Designing a minibinder against a GNAT family N-acetyltransferase

The target is a GNAT family N-acetyltransferase from Alphaproteobacteria.

Target sequence: MIACLSEPMAGDGVSALPFDETLRAALKAACAEDDRIWQIYSLDFGPDGFDASIDRFVRNPLNRVFVLFEGRDLAGMSSFLGIDESRQVLEIGGTYYRPHLRGTGFNFRAKDMMLRRAFECGIRRAEFRVDVRNARSQAALARLGAVREGVIRADRITWTGHVRDTAIYSILQEEWPPARNLG

Starting binder: MKSKKSVFKAFGRLIKKFRDVAESEEFKEALKNGSLDEFEKVIKKILEKLGQAQYAPALLASFYIALK

Here is the predicted structure of the unmutated complex.
Amino acid sequence: MIACLSEPMAGDGVSALPFDETLRAALKAACAEDDRIWQIYSLDFGPDGFDASIDRFVRNPLNRVFVLFEGRDLAGMSSFLGIDESRQVLEIGGTYYRPHLRGTGFNFRAKDMMLRRAFECGIRRAEFRVDVRNARSQAALARLGAVREGVIRADRITWTGHVRDTAIYSILQEEWPPARNLG
Amino acid sequence: MKSKKSVFKAFGRLIKKFRDVAESEEFKEALKNGSLDEFEKVIKKILEKLGQAQYAPALLASFYIALK
């Protein structure tokens, strides 16, 4: 399971390479293109916090961090987080796309690639944990067909000191890929 | 940025995720020659032979990033 989740993946013009130190500076620069978005993230991947935040993600043995590409263009990042082999559950999170990719259909292609890999590797349930203040991410999850399961109140303290309520969404293995146009 | 040998070594660590490509004679020869144009052609050819052509753009992008 974990070895399968560690492999590079690709689909529909999107690919993901495992994070490597040779990509650190370029990913950091990509994350710096939006200086506002990090205010509603648990960790700061902006210019001042990037190195500490990426190191925390990478050091966790239950995480697999990926750098995303659209063709030759570095697109951002996303991760398999908290991989639980015994429950066959993981979170897809730590997701950032460069601003020019937002609203272009890139999110669906990236999520499709990652969900297919997760389910092929034996995951049964993919979770998404989103700050309730993040309306865009919640809307994007709803468009994917993810099921909103509830809110964990006072779930964590973000890097800004905000006590975050977290919306929980899920996609199950049997739900992906979604039925297209009224099967 | 680092010397040419250092960049190829760093790229080799990244491409290790594509084990069959990293083990090929064509890739090893491209690393020895150090020609960027020849390297790009060789990596595309190797990935195509291995049925992994979909990774060529990302791998080449990561290689050029490592050169900086």

All structures and binding effects described here are computed predictions, not measurements.

1. Problem: In the binder, Arg13 grazes target Asp20 and Thr22, Pro57 rests on target Gly71 and Arg72, and Ala58 on target Leu17 and Phe69. What follows from Arg13 to Glu, Pro57 to Met and Ala58 to Lys? Solution: Predicted affinity is far lower, with no reliable binding mode. Lys58 may force a long, charged chain against a hydrophobic patch, though the substitutions cannot be judged separately. The starting binder remains the baseline.

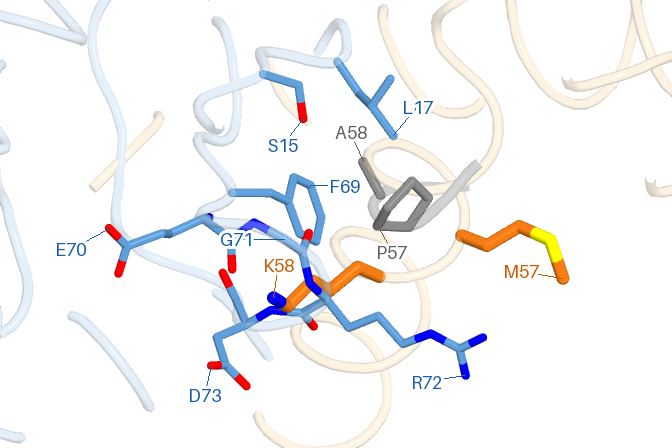
Ala58 to Lys and Pro57 to Met, overlaid on the earlier pose near target Leu17, Phe69 and Arg72, with old side chains gray, new ones orange and target residues blue. Dashes in these pictures mark polar contacts in a single prediction; the text goes by what most predictions agree on, which may be fewer bonds.

2. Problem: Binder Arg13 and Leu14 lightly touch the target around Asp20, while Glu40 forms a salt bridge with target Arg72. How does a candidate with Arg13 to Tyr, Leu14 to Met and Glu40 to Lys fare? Solution: It is predicted to bind far more weakly, and no dependable complex emerges. Reversing the charge at 40 plausibly turns attraction to Arg72 into repulsion. The baseline stays.

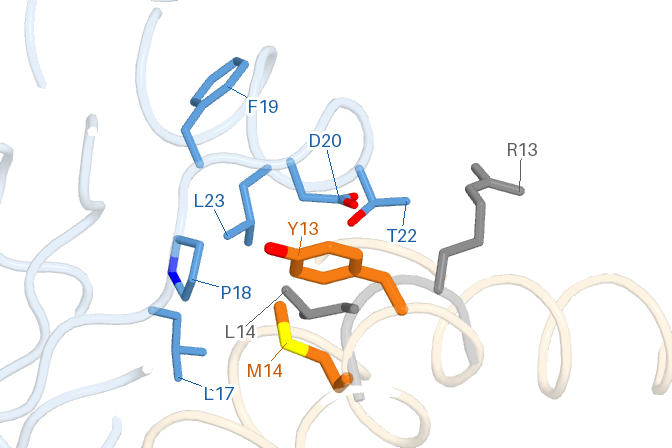
Leu14 to Met and Arg13 to Tyr beside target Asp20, Thr22 and Leu23.

3. Problem: Binder Phe18 contacts target Pro8, Pro57 meets target Gly71 and Arg72, and Ala61 meets target Phe69 and Arg72. What do Phe18 to Val, Pro57 to Gln and Ala61 to Ile do? Solution: They are predicted to impair binding severely and are dropped. The placement is uncertain, but branched Ile may be too bulky where Ala sat.

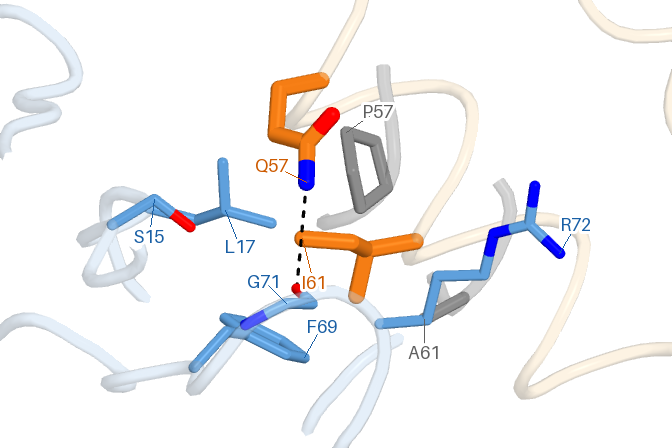
Ala61 to Ile and Pro57 to Gln near target Phe69, Gly71 and Arg72.

4. Problem: Binder Lys17 lies against target Pro8, Pro57 against target Gly71 and Arg72, and Ala66 against target Thr22. What comes of Lys17 to Gln, Pro57 to Asp and Ala66 to Ile? Solution: Predicted affinity is higher, and this candidate becomes the baseline. Gln17 keeps Pro8 and adds packing and a backbone hydrogen bond with target Pro18. Asp57 keeps both neighbours and forms a salt bridge with Arg72. Ile66 still meets Thr22, while binder Leu59 loosens from target Leu17. The new polar pairings probably contribute, in unknown shares.

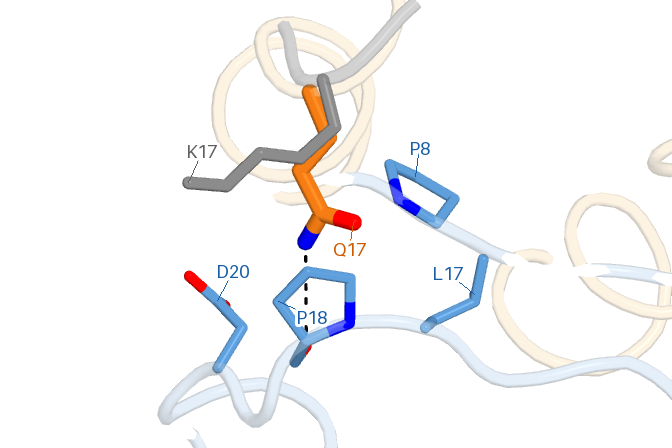
Lys17 to Gln beside target Pro8, Leu17, Pro18 and Asp20.

5. Problem: Binder Lys44 sits near the like charge of target Arg72, Asp57 pairs with that arginine, and Leu59 brushes target Leu17. How do Lys44 to Trp, Asp57 to Tyr and Leu59 to Phe compare? Solution: The baseline stands, because predicted affinity is much lower and the binder finds no convincing position. Any relief from removing Lys44 seems outweighed by added bulk and the loss of the acid at 57.

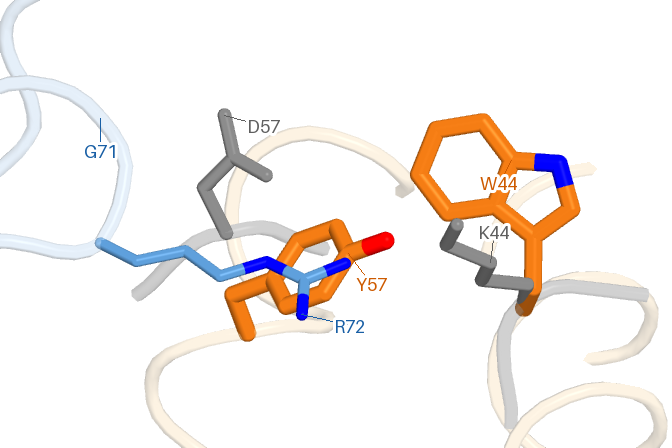
Asp57 to Tyr and Lys44 to Trp, overlaid on the earlier pose by target Gly71 and Arg72.

6. Problem: Binder Arg13 skims target Asp20 and Thr22, Leu14 now rests on target Leu23, and Asp57 pairs with target Arg72. What happens with Arg13 to Lys, Leu14 to Lys and Asp57 to Pro? Solution: Predicted affinity is lower, so none is kept. Lys13 has no lasting contact, Lys14 only grazes target Phe19 and Asp20, and Pro57 packs without a salt bridge. Binder Gln17, Phe18 and Leu60 also lose packing. Giving up both a hydrophobic contact and a charge pair likely loosens the interface.

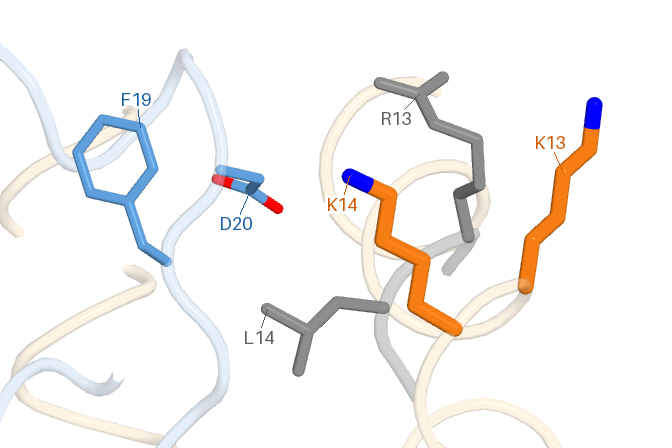
Leu14 to Lys and Arg13 to Lys near target Phe19 and Asp20, with the old binder overlaid on the new pose.

7. Problem: Binder Phe18 covers target Pro8 and Leu17, Tyr64 just reaches target Arg72, and Ile65 lies on target Leu23 and Ala26. What is the effect of Phe18 to His, Tyr64 to Ala and Ile65 to Tyr? Solution: The trio is predicted to impair binding greatly, leaving no trustworthy pose, and is discarded. His18 and Tyr65 both bring polar groups to nonpolar surfaces, which may be the cost.

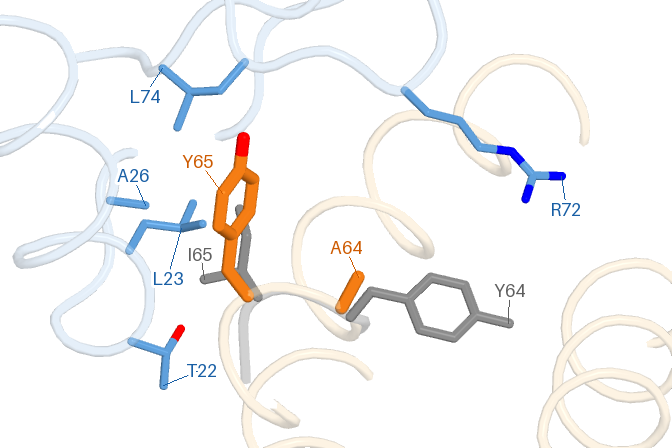
Ile65 to Tyr and Tyr64 to Ala near target Leu23, Ala26, Arg72 and Leu74.

8. Problem: Binder Gln54 touches target Ala10, Leu60 touches target Arg72, and Ile66 touches target Thr22. Where do Gln54 to Thr, Leu60 to Glu and Ile66 to Thr lead? Solution: Predicted affinity falls steeply, with no settled arrangement, and the baseline holds. An acid near Arg72 is apparently not sufficient. Leu60 may serve by packing along the arginine's hydrocarbon stem, and threonines may also weaken the binder's helix.

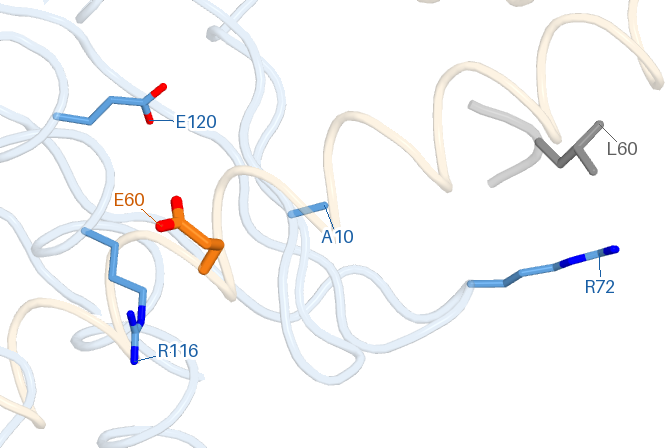
Leu60 to Glu, overlaid on the earlier pose with target Ala10, Arg72, Arg116 and Glu120.

9. Problem: Binder Arg13 lies at the fringe by target Asp20, Phe18 on target Pro8 and Leu17, and Asp57 against target Arg72. What about Arg13 to Lys, Phe18 to Tyr and Asp57 to Ile? Solution: Much weaker binding is predicted, without a credible pose, so the baseline is retained. Ile57 cannot form the salt bridge, and Tyr18 adds a hydroxyl at a hydrophobic contact; either could matter.

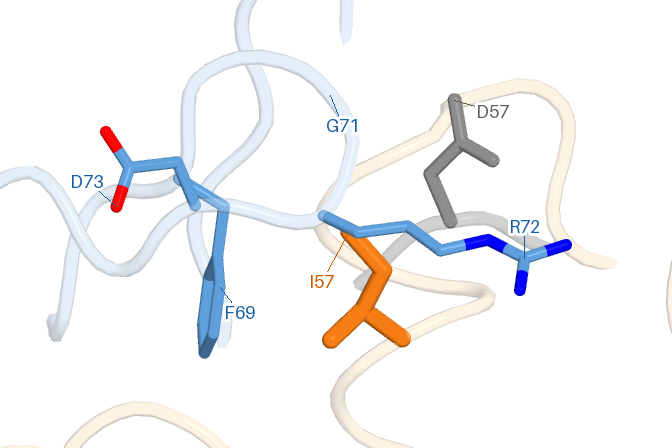
Asp57 to Ile, overlaid on the earlier pose near target Phe69, Gly71, Arg72 and Asp73.

10. Problem: Binder Gln17 hydrogen-bonds to the backbone of target Pro18, Asp57 pairs with target Arg72, and Tyr64 grazes that arginine. What results from Gln17 to Ser, Asp57 to Pro and Tyr64 to Lys? Solution: These substitutions are predicted to impair binding and are set aside. Ser17, probably too short, makes no steady contact. Pro57 packs without the charge pair, and Lys64 puts a positive charge near Arg72, which is likely unfavorable.

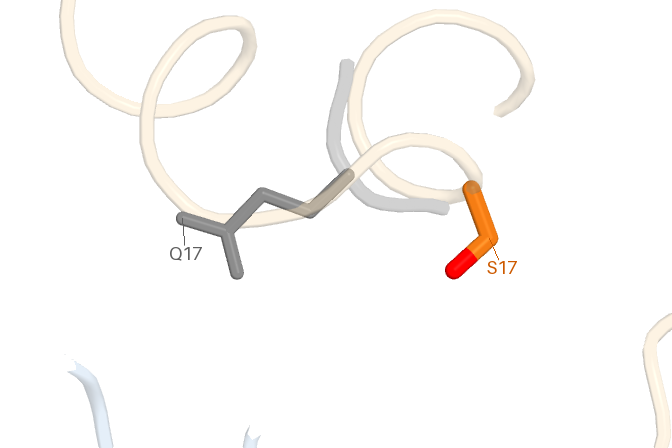
Gln17 to Ser, with the old binder overlaid on the new pose.

11. Problem: Binder Ser3 has no regular target contact, Gln54 meets target Ala10, and Tyr55 covers target Pro8, Met9 and Ala10 while hydrogen-bonding to the Pro8 backbone. How do Ser3 to Thr, Gln54 to Lys and Tyr55 to Phe perform? Solution: They are predicted to improve binding, and all enter the baseline. Thr3 stays clear of the target, Lys54 still meets Ala10, and Phe55 keeps the ring's packing without the hydrogen bond. That bond appears dispensable, but the contacts do not explain the gain.

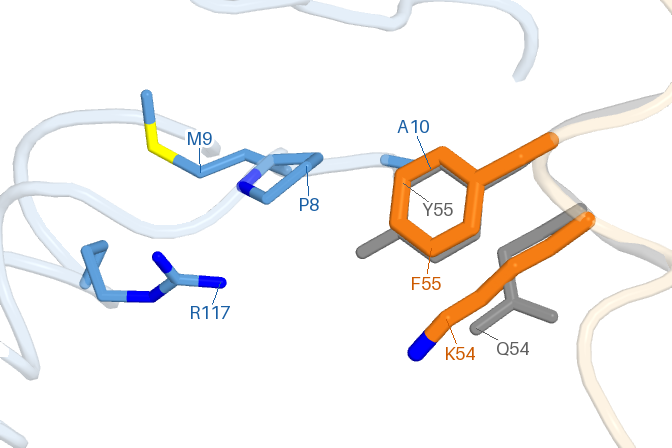
Tyr55 to Phe and Gln54 to Lys beside target Pro8, Met9, Ala10 and Arg117.

12. Problem: Binder Phe18 rests on target Pro8 and Leu17, Ala58 on target Leu17 and Phe69, and Ala61 on target Phe69 and Arg72. What do Phe18 to His, Ala58 to Arg and Ala61 to Met bring? Solution: Predicted affinity is far lower, no reliable complex forms, and the baseline stays. Long side chains in place of the alanines probably hold the binder's helix away from Phe69.

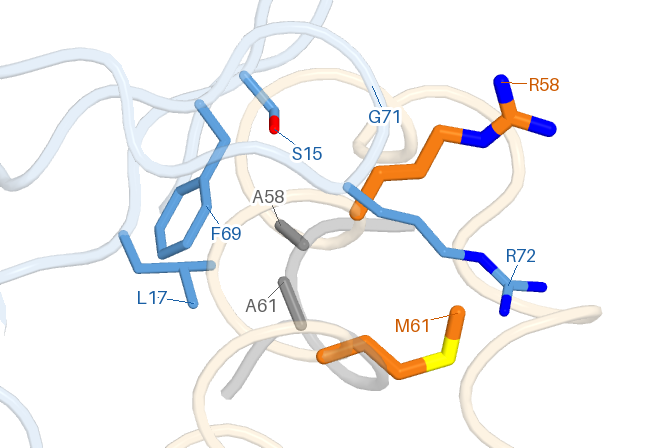
Ala58 to Arg and Ala61 to Met, overlaid on the earlier pose near target Leu17, Phe69 and Arg72.

13. Problem: Binder Gln17 bonds to the backbone of target Pro18, Leu59 brushes target Leu17, and Ile66 meets target Thr22. What follows Gln17 to Lys, Leu59 to Ala and Ile66 to Met? Solution: The candidate is passed over, as its predicted affinity is much lower. Met66 keeps Thr22, but Lys17 and Ala59 make no lasting contact and the binder shifts. Its Leu14 and Phe18 lose packing, while its Phe8 reaches target Glu7 and Arg117 and its Phe11 reaches target Pro8. Losing the Gln17 anchor may permit this slide.

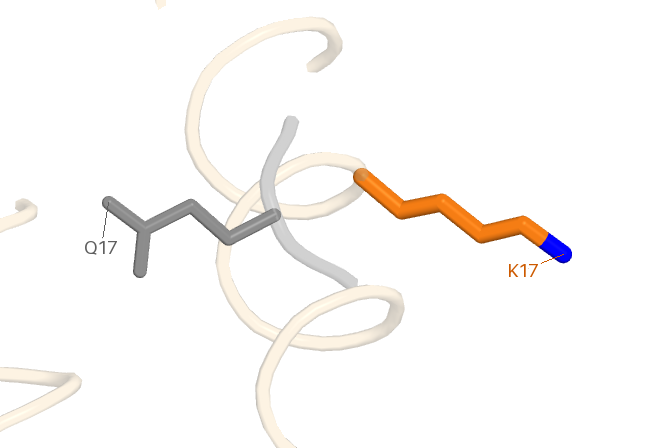
Gln17 to Lys, with the old binder overlaid on the new pose.

14. Problem: Binder Arg13 grazes target Asp20 and Thr22, Phe55 spans target Pro8 through Ala10, and Asp57 pairs with target Arg72. How does Arg13 to Asn fare alongside Phe55 to Val and Asp57 to Glu? Solution: Together they are predicted to impair binding sharply, with no clear placement, and are not adopted. Val may cover too little of the ring's footprint, and Glu, though still acidic, may be too long.

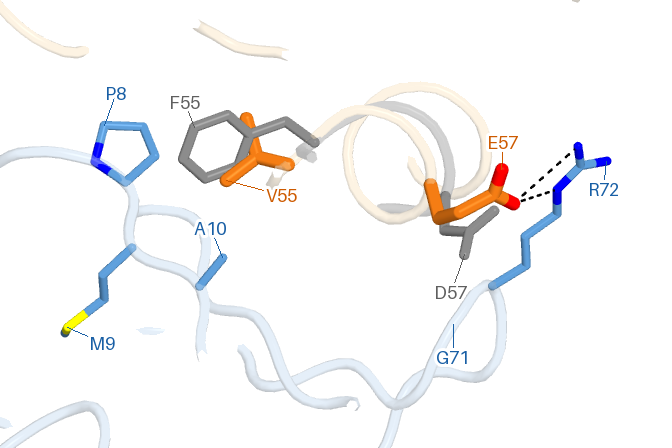
Phe55 to Val and Asp57 to Glu with target Pro8, Met9, Ala10, Gly71 and Arg72.

15. Problem: Binder Gln17 holds target Pro18, Lys54 touches target Ala10, and Phe55 lies across target Pro8 through Ala10. What comes of Gln17 to Val, Lys54 to Leu and Phe55 to Leu? Solution: Predicted affinity is far lower and the pose unresolved, leaving the baseline in place. Hydrophobicity alone seems insufficient: Val has no side-chain hydrogen bond to offer, and Leu lacks a flat ring.

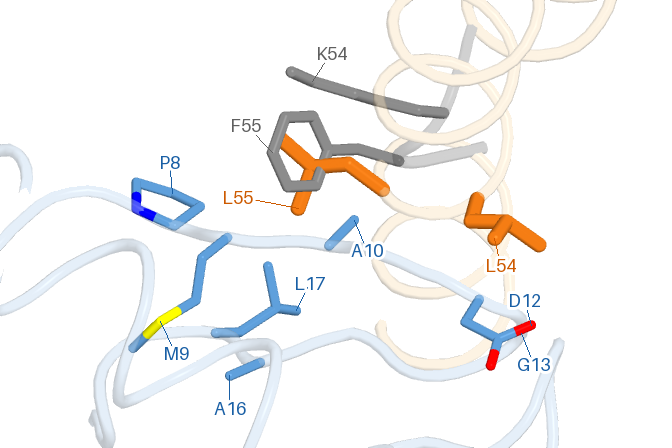
Phe55 to Leu and Lys54 to Leu near target Pro8, Met9, Ala10 and Leu17.

16. Problem: Binder Arg13 skims target Asp20 and Thr22, Ile43 makes no steady target contact, and Ala61 presses on target Phe69 and Arg72. What happens with Arg13 to Asn, Ile43 to Leu and Ala61 to Gly? Solution: Predicted affinity is higher, making this the baseline. Asn13 only grazes Asp20, Leu43 stays off the target, and Gly61 touches its neighbours lightly, while binder Ile65 gains packing on Phe69. Removing the methyl group may let the helix settle closer, consistent with the poor showing of candidates carrying Ile or Met at 61, though Gly is never tested alone.

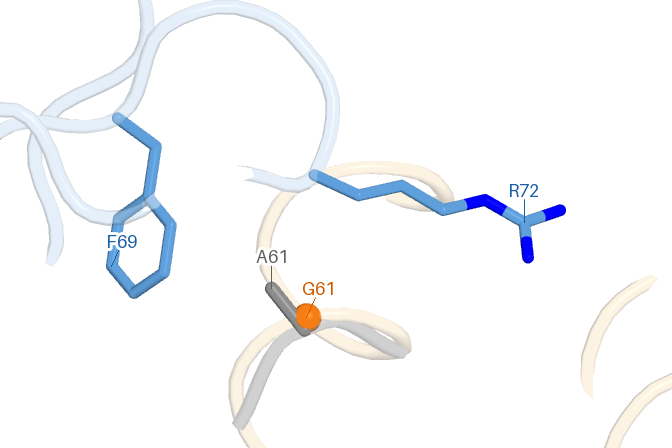
Ala61 to Gly beside target Phe69 and Arg72.

17. Problem: Binder Met1 makes no regular target contact, Lys44 sits near target Arg72, and Ser62 brushes target Leu17, Leu23 and Phe69. What do Met1 to Ser, Lys44 to Thr and Ser62 to Ala do? Solution: Predicted affinity is essentially unchanged, and the baseline is kept. Ser1 and Thr44 have no steady contacts, and Ala62 makes the same light ones as Ser. The like charge at 44 therefore seems to cost little.

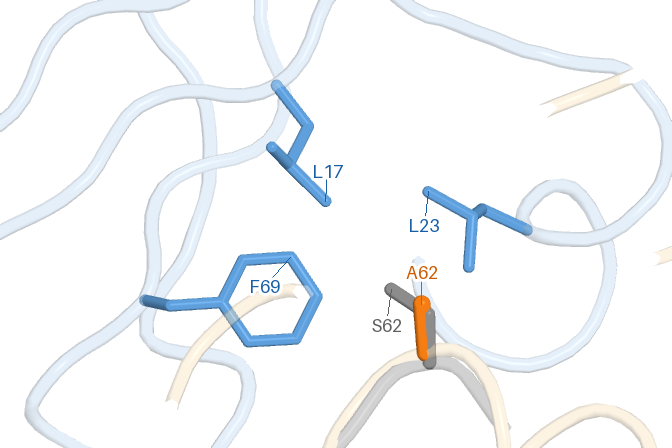
Ser62 to Ala near target Leu17, Leu23 and Phe69.

18. Problem: Binder Ala58 rests on target Leu17 and Phe69, Leu59 grazes target Leu17, and Ser62 lightly touches target Leu17, Leu23 and Phe69. How do Ala58 to Arg, Leu59 to Trp and Ser62 to Asn fare? Solution: They are predicted to impair binding heavily, give no dependable pose and are dropped. Each enlarges a side chain facing the same hydrophobic patch, so crowding is a likely cause.

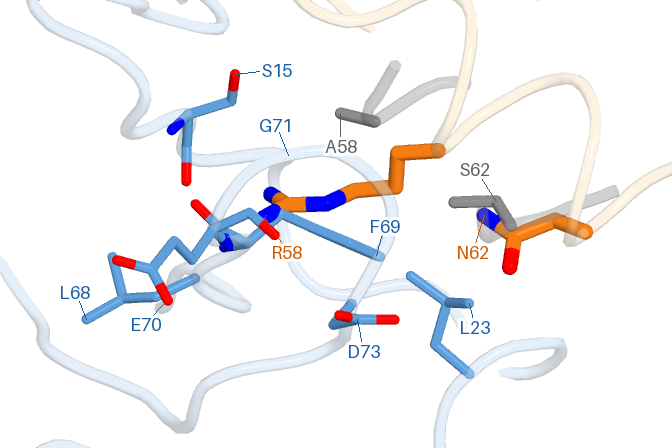
Ala58 to Arg and Ser62 to Asn, overlaid on the earlier pose near target Ser15, Leu23 and Phe69.

The best design is candidate 16, which also carries the substitutions of candidates 4 and 11. Its interface is modelled with confidence, and its predicted affinity is far higher than the starting binder's.

Final binder: MKTKKSVFKAFGNLIKQFRDVAESEEFKEALKNGSLDEFEKVLKKILEKLGQAKFADALLGSFYIILK

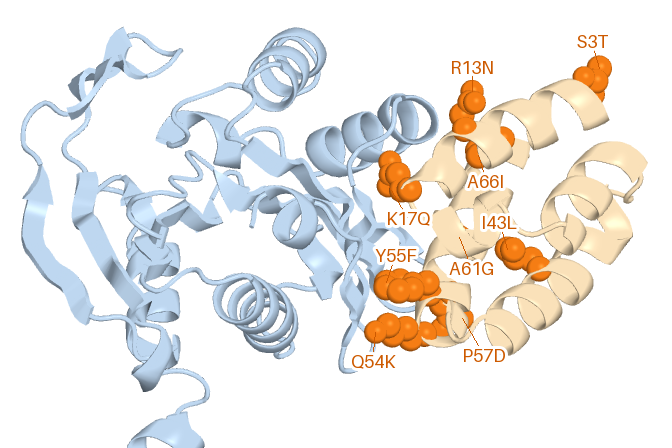
The final complex, with the target pale blue, the binder pale orange and side chains that differ from the start as orange spheres.

The predictions favor a binder helix that lies close to target Leu17 and Phe69, with small residues at binder positions 58, 61 and 62. Larger hydrophobic groups belong around them: an aromatic ring at 55 over target Pro8 through Ala10, Phe18 on target Pro8 and Leu17, Leu14 on target Leu23, Ile65 among target Leu23, Ala26, Phe69 and Leu74, and Ile66 on target Thr22. At target Arg72 they favor salt bridges from binder Glu40 and Asp57, with Leu60 packed alongside, and at target Pro18 they favor binder Gln17.

They disfavor long or positively charged side chains at 58, bulk at 57 or 61, polar replacements for the hydrophobic contacts, and loss of the acids facing Arg72. Because every candidate combines substitutions, these preferences are inferred from patterns across candidates.